Nanobody mutations against a Paenibacillus YhcH/YjgK/YiaL family protein

Target sequence: MIFSDLATWELEKALYPKALNRGLEYIRSTDFSTMAPGKHDIEGDLMFVMVQEPTTQSWEKQRPESHQTYIDIQYLIEGEELIKVARLTSEAVISEEDFASRDIAFYKTTSVESSILLLPGNFTVFYPSDIHRPVCSVKEGQKIKKVVIKIHKSLLEL

Starting nanobody (VHH) sequence: EVQLVESGGGVVQPGGSLRLSCAASGFDISYTPMYWYRQAAGIERELIASIISEKHLKYVDSVKGRFTISRDNSENTMYLQMNSLRAEDTGLYYCTARQVEPDGDDFGLVDYWGQGTLVTVSS

Modelled complex:
């Protein structure tokens, strides 16, 4: 996984695959204040963005999840978001699997979780091995604005 | 309304060549992951080739170097060029497309399949 900030991205850009940099460039060059929630295309079904305005909840109400086909870039626009992360290990127990129709699995048991606090301008990158519990509240539930770029793993040669 | 129609199958001798076509309607193939599968009698379908973009092609080892996947975006058609055909290449060949579709505040993956075209490699 990656945890970084769009403000320092230029310093790290040479370390990232081209497809990640295209996704981050889209975020930098786009005014999301005028975009409706939901799916918007970047490169058709190979790369697209989900514009989201959720309300954060306690981490216990957020299910740990992973994806198999698409890589996430998650970028926070407004508010504060806690994301709990775990490594995909043999301790992981799937509670629901729907990779074929939704590109998602949910877990009832994971390894030890770590917490990442996102502030506006922060982004994370999640690979298939990154179990994550997004949209967790820091203390109280709040409305946030975020975007999730989905990148087909083949564009990263995975 | 999405349709995939395979054609170009037939009977060919070992070492021969065939070109399969997959004509698409109801969507633009330019930005859609597409695949060729084959199914021999009594065996599960096998993914043999994929085209994600013009720069992202994959093949199963048994066809690598002999088969070439391509597409013509102006004709909305995908192709499979099959050279140096062998008896084990006999089977029913399917094209597929996997589309990303909105689903409320989320998205879904929908697979579309053609009816298949038969390839027979006989001595």
């Amino acid at each position: 996984m990656i945890f970084s900030d769009l403000a320092t991205w230029e310093l790290e850009k040479a370390l990232y695959p081209k497809a990640l940099n295209r996704g981050l460039e889209y975020i930098r060059s786009t005014d999301f204040s005028t975009m409706a929630p939901g799916k918007h295309d970047i490169e058709g079904d190979l790369m697209f963005v989900m514009v989201q305005e959720p309300t954060t909840q306690s981490w216990e109400k957020q299910r740990p999840e992973s994806h198999q086909t698409y890589i996430d870039i998650q970028y926070l626009i407004e508010g504060e978001e806690l994301i709990k992360v775990a490594r995909l290990t043999s301790e992981a127990v799937i509670s629901e699997e729907d990779f074929a129709s939704r590109d998602i699995a949910f877990y009832k048991t994971t390894s030890v979780e770590s917490s990442i606090l996102l502030l506006p301008g922060n982004f994370t990158v999640f690979y298939p091995s990154d179990i994550h519990r997004p949209v967790c509240s820091v203390k109280e539930g709040q409305k946030i604005k975020k975007v999730v770029i989905k990148i087909h793993k083949s564009l990263l040669e995975l | 309304e999405v349709q995939l129609v395979e054609s170009g199958g037939g009977v060919v001798q070992p070492g021969g060549s065939l070109r399969l076509s997959c004509a698409a309607s109801g969507f633009d193939i330019s930005y859609t992951p597409m695949y060729w599968y084959r199914q021999a009698a009594g065996i599960e379908r096998e993914l043999i080739a994929s085209i994600i973009s013009e720069k992202h092609l994959k093949y199963v080892d048994s066809v690598k170097g002999r088969f070439t996947i391509s597409r013509d975006n102006s004709e909305n058609t995908m192709y499979l060029q099959m050279n140096s055909l062998r008896a084990e290449d006999t089977g029913l060949y399917y094209c597929t497309a996997r589309q990303v579709e909105p689903d409320g505040d989320d998205f879904g993956l929908v697979d579309y399949w053609g009816q298949g075209t038969l390839v027979t490699v006989s001595s």

The site on this YhcH/YjgK/YiaL family protein includes strand residues Lys39, Glu43, Leu46, Phe48, Met50, Tyr70, Asp103, Lys150 and His152, loop residues Gly44 and Asp45, and helical residues Phe99 to Arg102, Ser154 and Leu155. Numbering is sequential along each chain, with no antibody scheme applied.

None of these binders has been made or tested; all structures and binding effects are predictions. Each round mutates the reference, meaning the best design so far.

Round 1. Problem: Could p.His56Val boost the binder's affinity for the target? Solution: No, predicted binding stays level, and the starting design remains the reference. In CDR2, His56 rests against target Ser154 and Leu155, while the smaller valine reaches only Ser154. This position's contact with Leu155 therefore seems to contribute little.

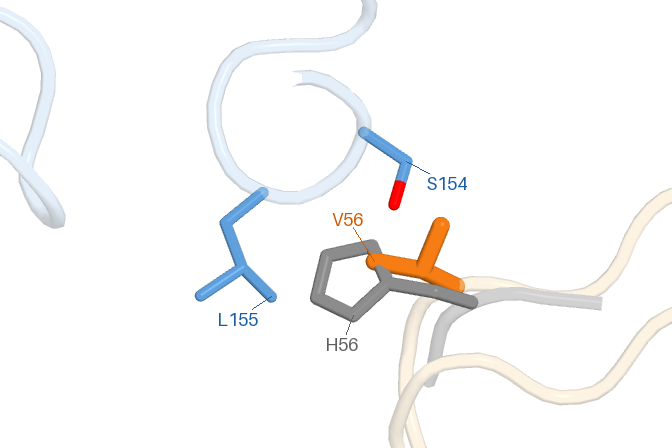
Close-up of p.His56Val, with the old side chain gray, the new one orange, and target Ser154 and Leu155 blue. Throughout, dashed lines are the polar contacts of just the one model drawn; the text counts only contacts that most of the models share.

Round 2. Problem: p.Ile52Tyr: keep or toss, binding-wise? Solution: Either, since modelled binding is about the same; the reference retains Ile52. Both side chains lie against target His152 and Ser154. This CDR2 position apparently has room for an aromatic ring, but the extra bulk finds no new partner.

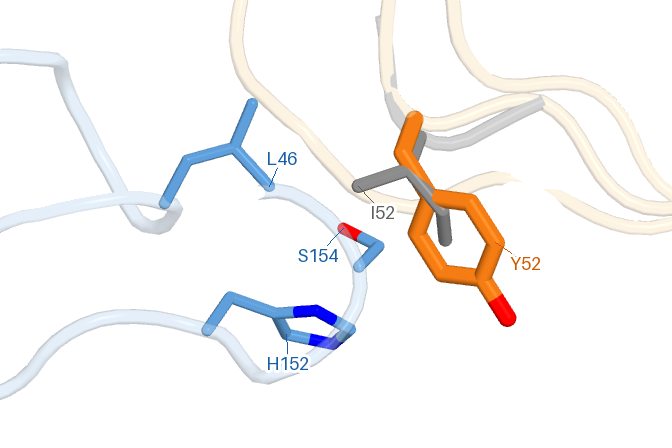
Mutation p.Ile52Tyr beside target Leu46, His152 and Ser154.

Round 3. Problem: Describe the change in predicted affinity resulting from p.Phe107Tyr. Solution: Predicted affinity rises, and this variant becomes the reference. The CDR3 ring still sits against target Phe48, Met50 and Lys150, and now hydrogen-bonds to that lysine, a natural partner for a hydroxyl. Elsewhere, binder Thr32 gains a hydrogen bond to target Asp45, and binder Gln99 settles against the same aspartate. The benefit may come from either region.

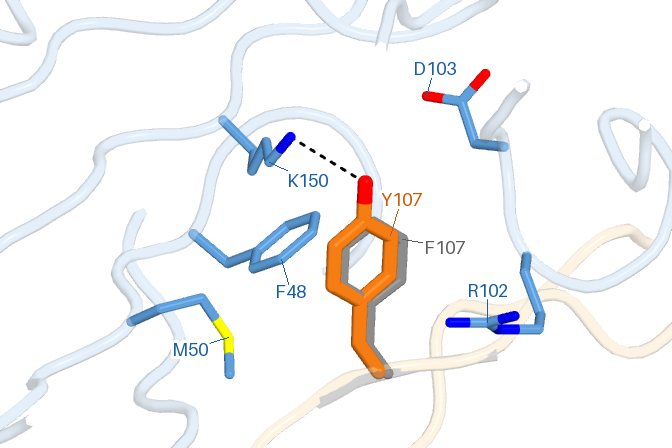
Mutation p.Phe107Tyr among target Phe48, Met50, Arg102, Asp103 and Lys150.

Round 4. Problem: Could p.Val100Thr with p.Tyr107Arg strengthen binding? Solution: No, predicted binding is far weaker, so the reference stands. In the reference, CDR3 Val100 nestles among target Lys39, Asp45, Phe48 and Tyr70, and binder Tyr107 covers Phe48, Met50 and Lys150. The variant cannot be placed reliably. A polar threonine and a charged arginine plausibly suit this largely hydrophobic patch poorly, though their effects cannot be separated.

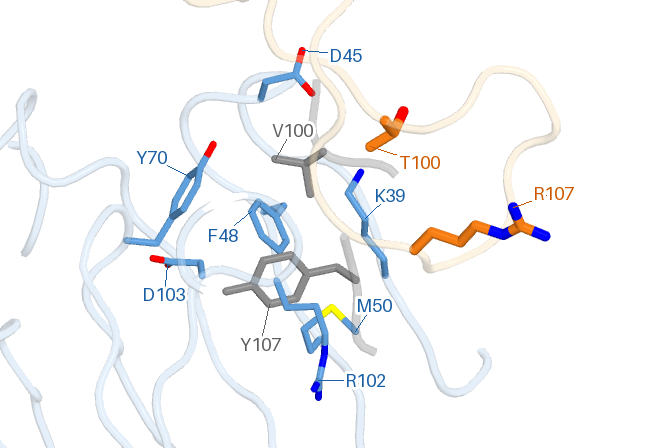
Mutations p.Val100Thr and p.Tyr107Arg overlaid on the reference pose, with target Lys39, Asp45, Phe48, Met50, Tyr70, Arg102 and Asp103.

Round 5. Problem: Is p.Leu109Phe one to keep or toss? Solution: Either; computed binding hardly moves, and Leu109 stays. Both CDR3 residues touch target Ser101 and Asp103 and form a backbone-to-backbone hydrogen bond with Ser101. Phenylalanine also reaches target Thr69 and Tyr70, while binder Asp105 gains a backbone hydrogen bond to target Gln52. Binder Tyr107 trades target Met50 for Tyr70, and binder Thr32 and Gln99 let go of target Asp45. The gains and losses may cancel.

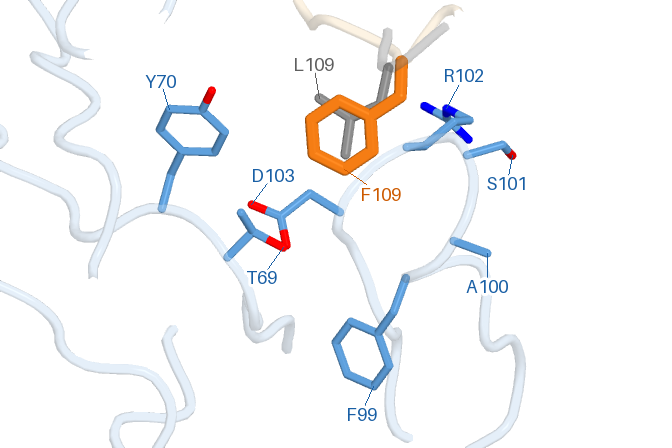
Mutation p.Leu109Phe with target Thr69, Tyr70 and Phe99 through Asp103.

Round 6. Problem: How does predicted affinity respond to p.Val100Arg? Solution: Predicted affinity falls steeply, and Val100 is retained. Valine fits among target Lys39, Asp45, Phe48 and Tyr70, with its backbone hydrogen-bonded to Asp45. The arginine variant yields no dependable complex. By inference, its long, charged side chain is hard to accommodate beside two aromatic rings and a lysine, even with an aspartate nearby.

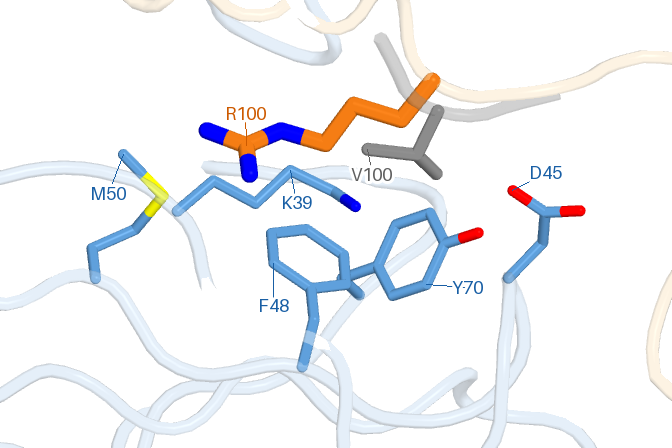
Mutation p.Val100Arg overlaid on the reference pose, with target Lys39, Asp45, Phe48, Met50 and Tyr70.

Round 7. Problem: Could p.Pro33Ala together with p.Leu109Ser tighten binding? Solution: No, binding is expected to weaken greatly, and neither is carried forward. Pro33 in CDR1 normally meets target Leu46, and binder Leu109 lies along target Ser101 and Asp103. The variant's placement is uncertain. Both mutations remove nonpolar surface, and losing proline may also loosen CDR1, so either could be responsible.

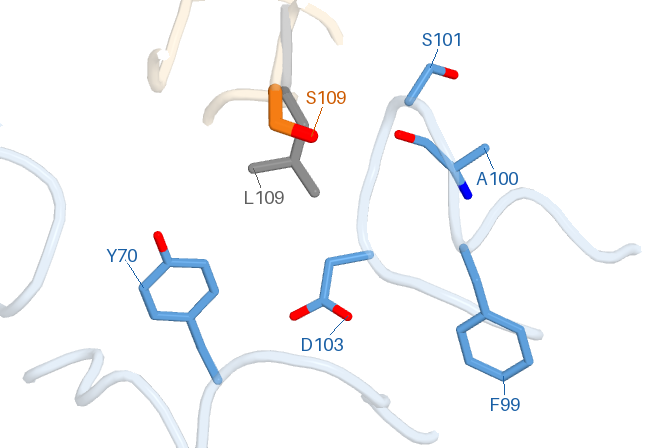
Mutation p.Leu109Ser overlaid on the reference pose, with target Tyr70, Phe99, Ala100, Ser101 and Asp103.

Round 8. Problem: p.Pro33His plus p.Ile52Arg: keep or toss? Solution: Toss; modelled binding is much worse. Binder Pro33 and Ile52 offer compact, nonpolar surfaces to target Leu46 and to His152 and Ser154, respectively. With the replacements, no convincing binding arrangement emerges. Position 52 accepts tyrosine, so size alone is an unlikely explanation there. Arginine's charge or crowding by His33 could be the difficulty.

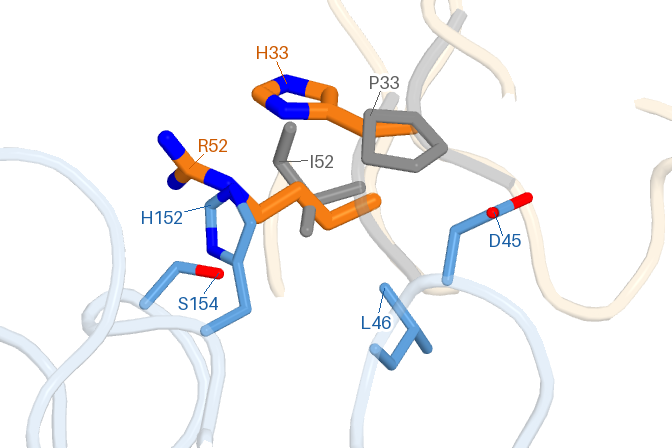
Mutations p.Pro33His and p.Ile52Arg overlaid on the reference pose, with target Asp45, Leu46, His152 and Ser154.

Round 9. Problem: Describe the effect of p.Thr32Ser with p.Leu109Val on predicted affinity. Solution: Predicted affinity drops sharply, and the reference is unchanged. Binder Thr32 hydrogen-bonds to target Asp45, and binder Leu109 contacts target Ser101 and Asp103. The variant has no trustworthy pose, so contacts cannot explain why such conservative changes cost so much. Serine may hold its hydroxyl less firmly in place, or valine may be too short.

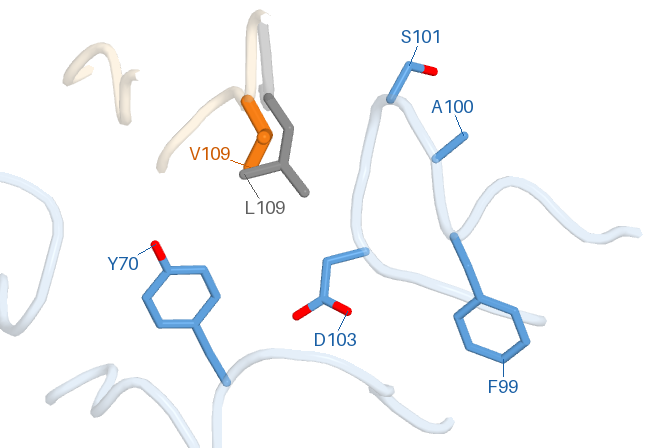
Mutation p.Leu109Val overlaid on the reference pose, with target Tyr70, Phe99, Ala100, Ser101 and Asp103.

Round 10. Problem: Could p.Tyr31Leu and p.Ser53His together boost affinity? Solution: Yes, predicted binding improves, and both enter the reference. In CDR1, Leu31 preserves tyrosine's contact with target Glu43 and its backbone hydrogen bond with Asp45, and adds Gly44. In CDR2, Ser53 has no consistent partner, whereas His53 lies against target Ser154 and Leu155 and forms hydrogen bonds with Ser154, including its backbone. Binder His56 gives up Leu155 and its own bond to that backbone, and binder Leu109 loses target Asp103. Histidine's longer reach is a plausible source of the gain, but neither mutation is tried alone.

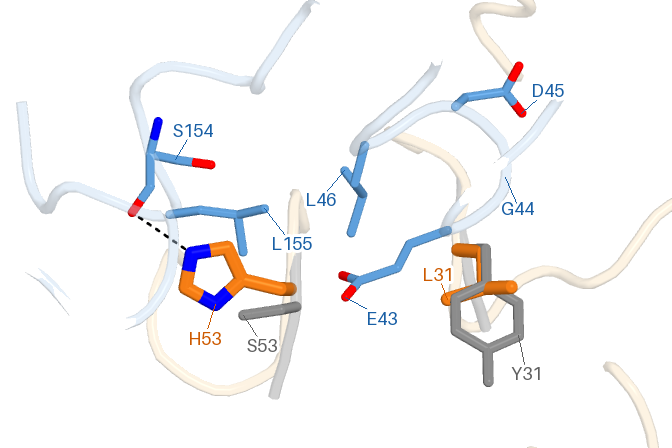
Mutations p.Tyr31Leu and p.Ser53His with target Glu43 through Leu46, Ser154 and Leu155.

Round 11. Problem: p.Gln99Lys with p.Tyr107Phe: keep or toss, binding-wise? Solution: Keep; computed binding improves, making this the reference. In CDR3, Lys99 touches target Asp45 as glutamine does, and its positive charge adds a salt bridge. Binder Phe107 stays against target Phe48, Met50 and Lys150 but lacks the hydrogen bond to Lys150. Since round 3 favors tyrosine, the salt bridge probably drives this gain, although the pairing leaves that unproven.

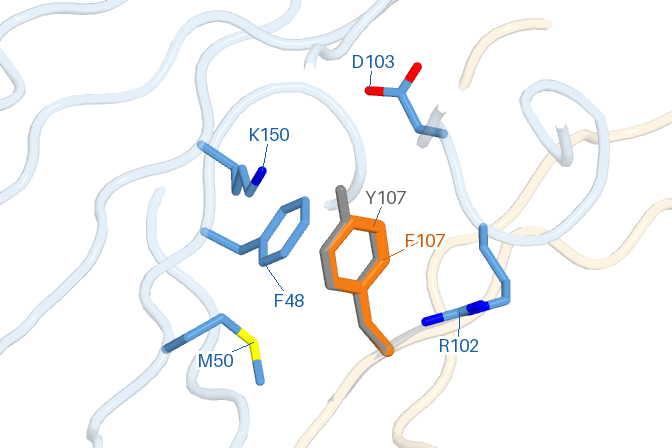
Mutation p.Tyr107Phe among target Phe48, Met50, Arg102, Asp103 and Lys150.

Round 12. Problem: What happens to predicted affinity with p.Leu31Ala and p.Gly108Leu? Solution: Predicted affinity holds steady, and neither is adopted. Binder Ala31 retains target Glu43 and the backbone bond with Asp45, exchanging Gly44 for Leu46. In CDR3, Gly108 only grazes target Ser101, while Leu108 leans on Arg102. Binder Val100 also gains a backbone hydrogen bond to target Lys39. Either both positions are permissive or their effects offset each other.

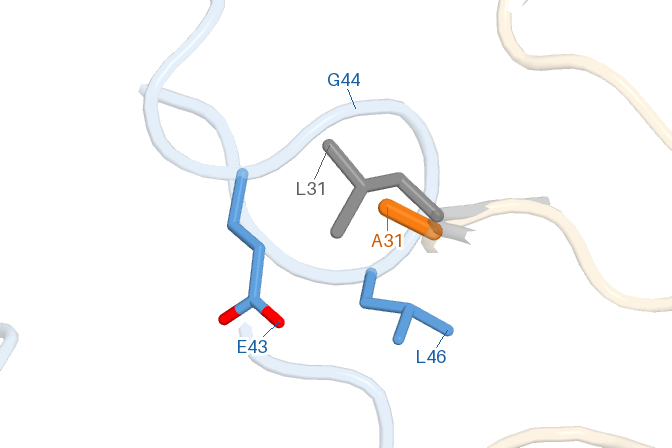
Mutation p.Leu31Ala beside target Glu43, Gly44 and Leu46.

Round 13. Problem: Could p.Leu31Tyr with p.Lys99Arg improve binding? Solution: No, binding is predicted to stay level, so Leu31 and Lys99 remain. Binder Tyr31 matches leucine's contacts with target Glu43, Gly44 and Asp45, and binder Arg99 preserves the packing and salt bridge with Asp45. This suggests that either positive residue serves at 99, and points further toward His53 as the useful change in round 10.

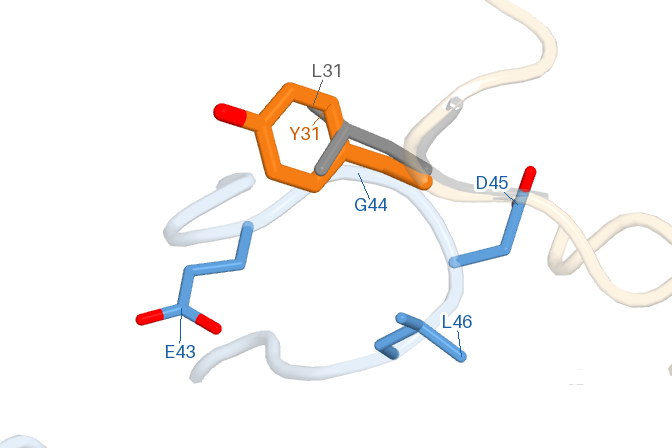
Mutation p.Leu31Tyr beside target Glu43, Gly44, Asp45 and Leu46.

Round 14. Problem: Should p.Phe107Trp be kept or tossed? Solution: Either; modelled binding is essentially unaffected, and the reference keeps Phe107. Tryptophan maintains the contacts with target Phe48, Met50 and Lys150 and extends to Tyr70 and Asp103. The patch seems to accept various aromatic rings without rewarding wider coverage.

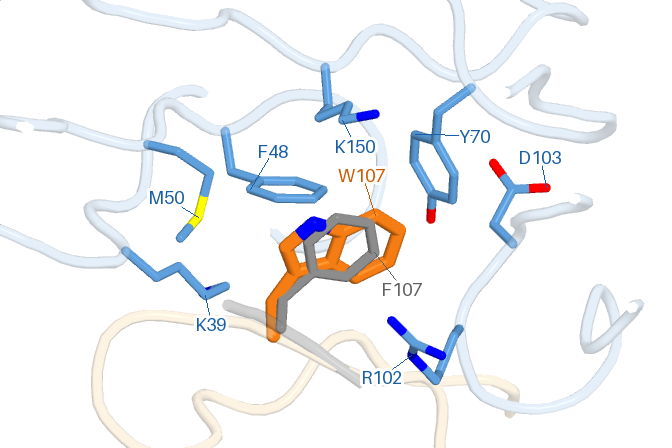
Mutation p.Phe107Trp among target Lys39, Phe48, Met50, Tyr70, Arg102, Asp103 and Lys150.

Round 15. Problem: Describe the change in predicted affinity from p.Pro33Asn with p.Lys99Thr. Solution: Predicted affinity falls a long way, and both are discarded. The reference sets binder Pro33 against target Leu46 and pairs binder Lys99 with target Asp45; the variant cannot be positioned with confidence. Threonine cannot form the salt bridge, but earlier designs dock with uncharged Gln99, so losing proline may matter as well.

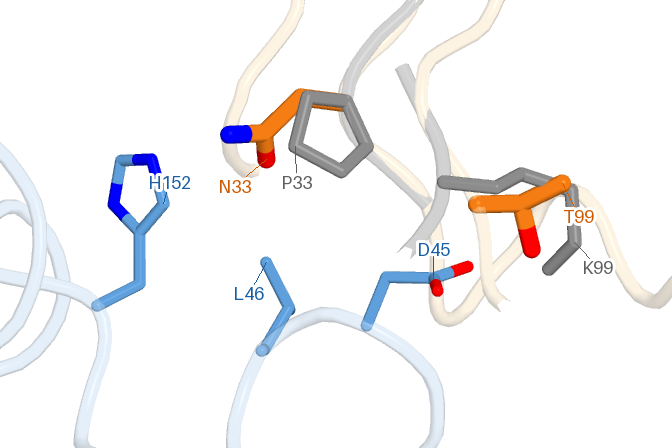
Mutations p.Pro33Asn and p.Lys99Thr overlaid on the reference pose, with target Asp45, Leu46 and His152.

Round 16. Problem: Could p.Leu31His with p.Thr32Asn raise affinity? Solution: No, expected binding is greatly reduced, and the reference stands. Binder His31 loses leucine's contact with target Gly44, but keeps the backbone bond with Asp45 and adds a hydrogen bond to Glu43. Binder Thr32 both presses against and hydrogen-bonds to Asp45, whereas Asn32 scarcely reaches it, and binder Lys99 loses its packing there too. Because position 31 tolerates several other residues, a weakened hold on Asp45 is the likelier cause, though His31 may contribute.

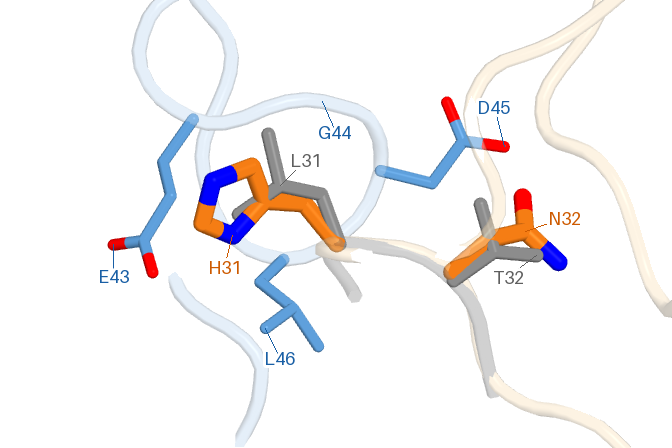
Mutations p.Leu31His and p.Thr32Asn beside target Glu43, Gly44, Asp45 and Leu46.

The best design overall is the reference from round 11, predicted to bind far better than the start. It carries p.Tyr31Leu, p.Ser53His and p.Gln99Lys, with position 107 back at phenylalanine.

Final sequence: EVQLVESGGGVVQPGGSLRLSCAASGFDISLTPMYWYRQAAGIERELIASIIHEKHLKYVDSVKGRFTISRDNSENTMYLQMNSLRAEDTGLYYCTARKVEPDGDDFGLVDYWGQGTLVTVSS

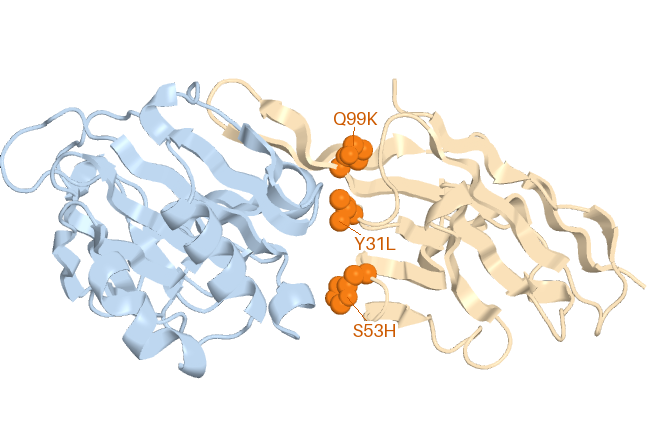
The whole final complex, with the target pale blue, the binder pale orange, and side chains that differ from the start as orange spheres.

The predictions favor a binder that surrounds target Asp45, using backbone hydrogen bonds from positions 31 and 100, threonine at 32, and lysine or arginine at 99. The side chain at 31 appears less important, with leucine, tyrosine and alanine all accommodated. Around target Phe48, they favor compact, nonpolar valine at binder position 100 and an aromatic ring at 107, where tyrosine outperforms phenylalanine in the one direct comparison.

Near target Ser154, the favored binder offers histidine at 53 and isoleucine or tyrosine at 52, while 56 accepts histidine or valine. It also keeps Pro33 against target Leu46, and leucine or phenylalanine at 109 along target Ser101. Binder Pro102 touches target Lys39, and binder Asp106 forms a salt bridge with target Arg102, but neither position is varied.

The clearest thing to avoid is arginine at 100. Predicted binding also suffers badly in variants that replace Thr32 or Pro33, shorten Leu109, or combine Thr100 with Arg107, although each of those warnings rests on paired mutations.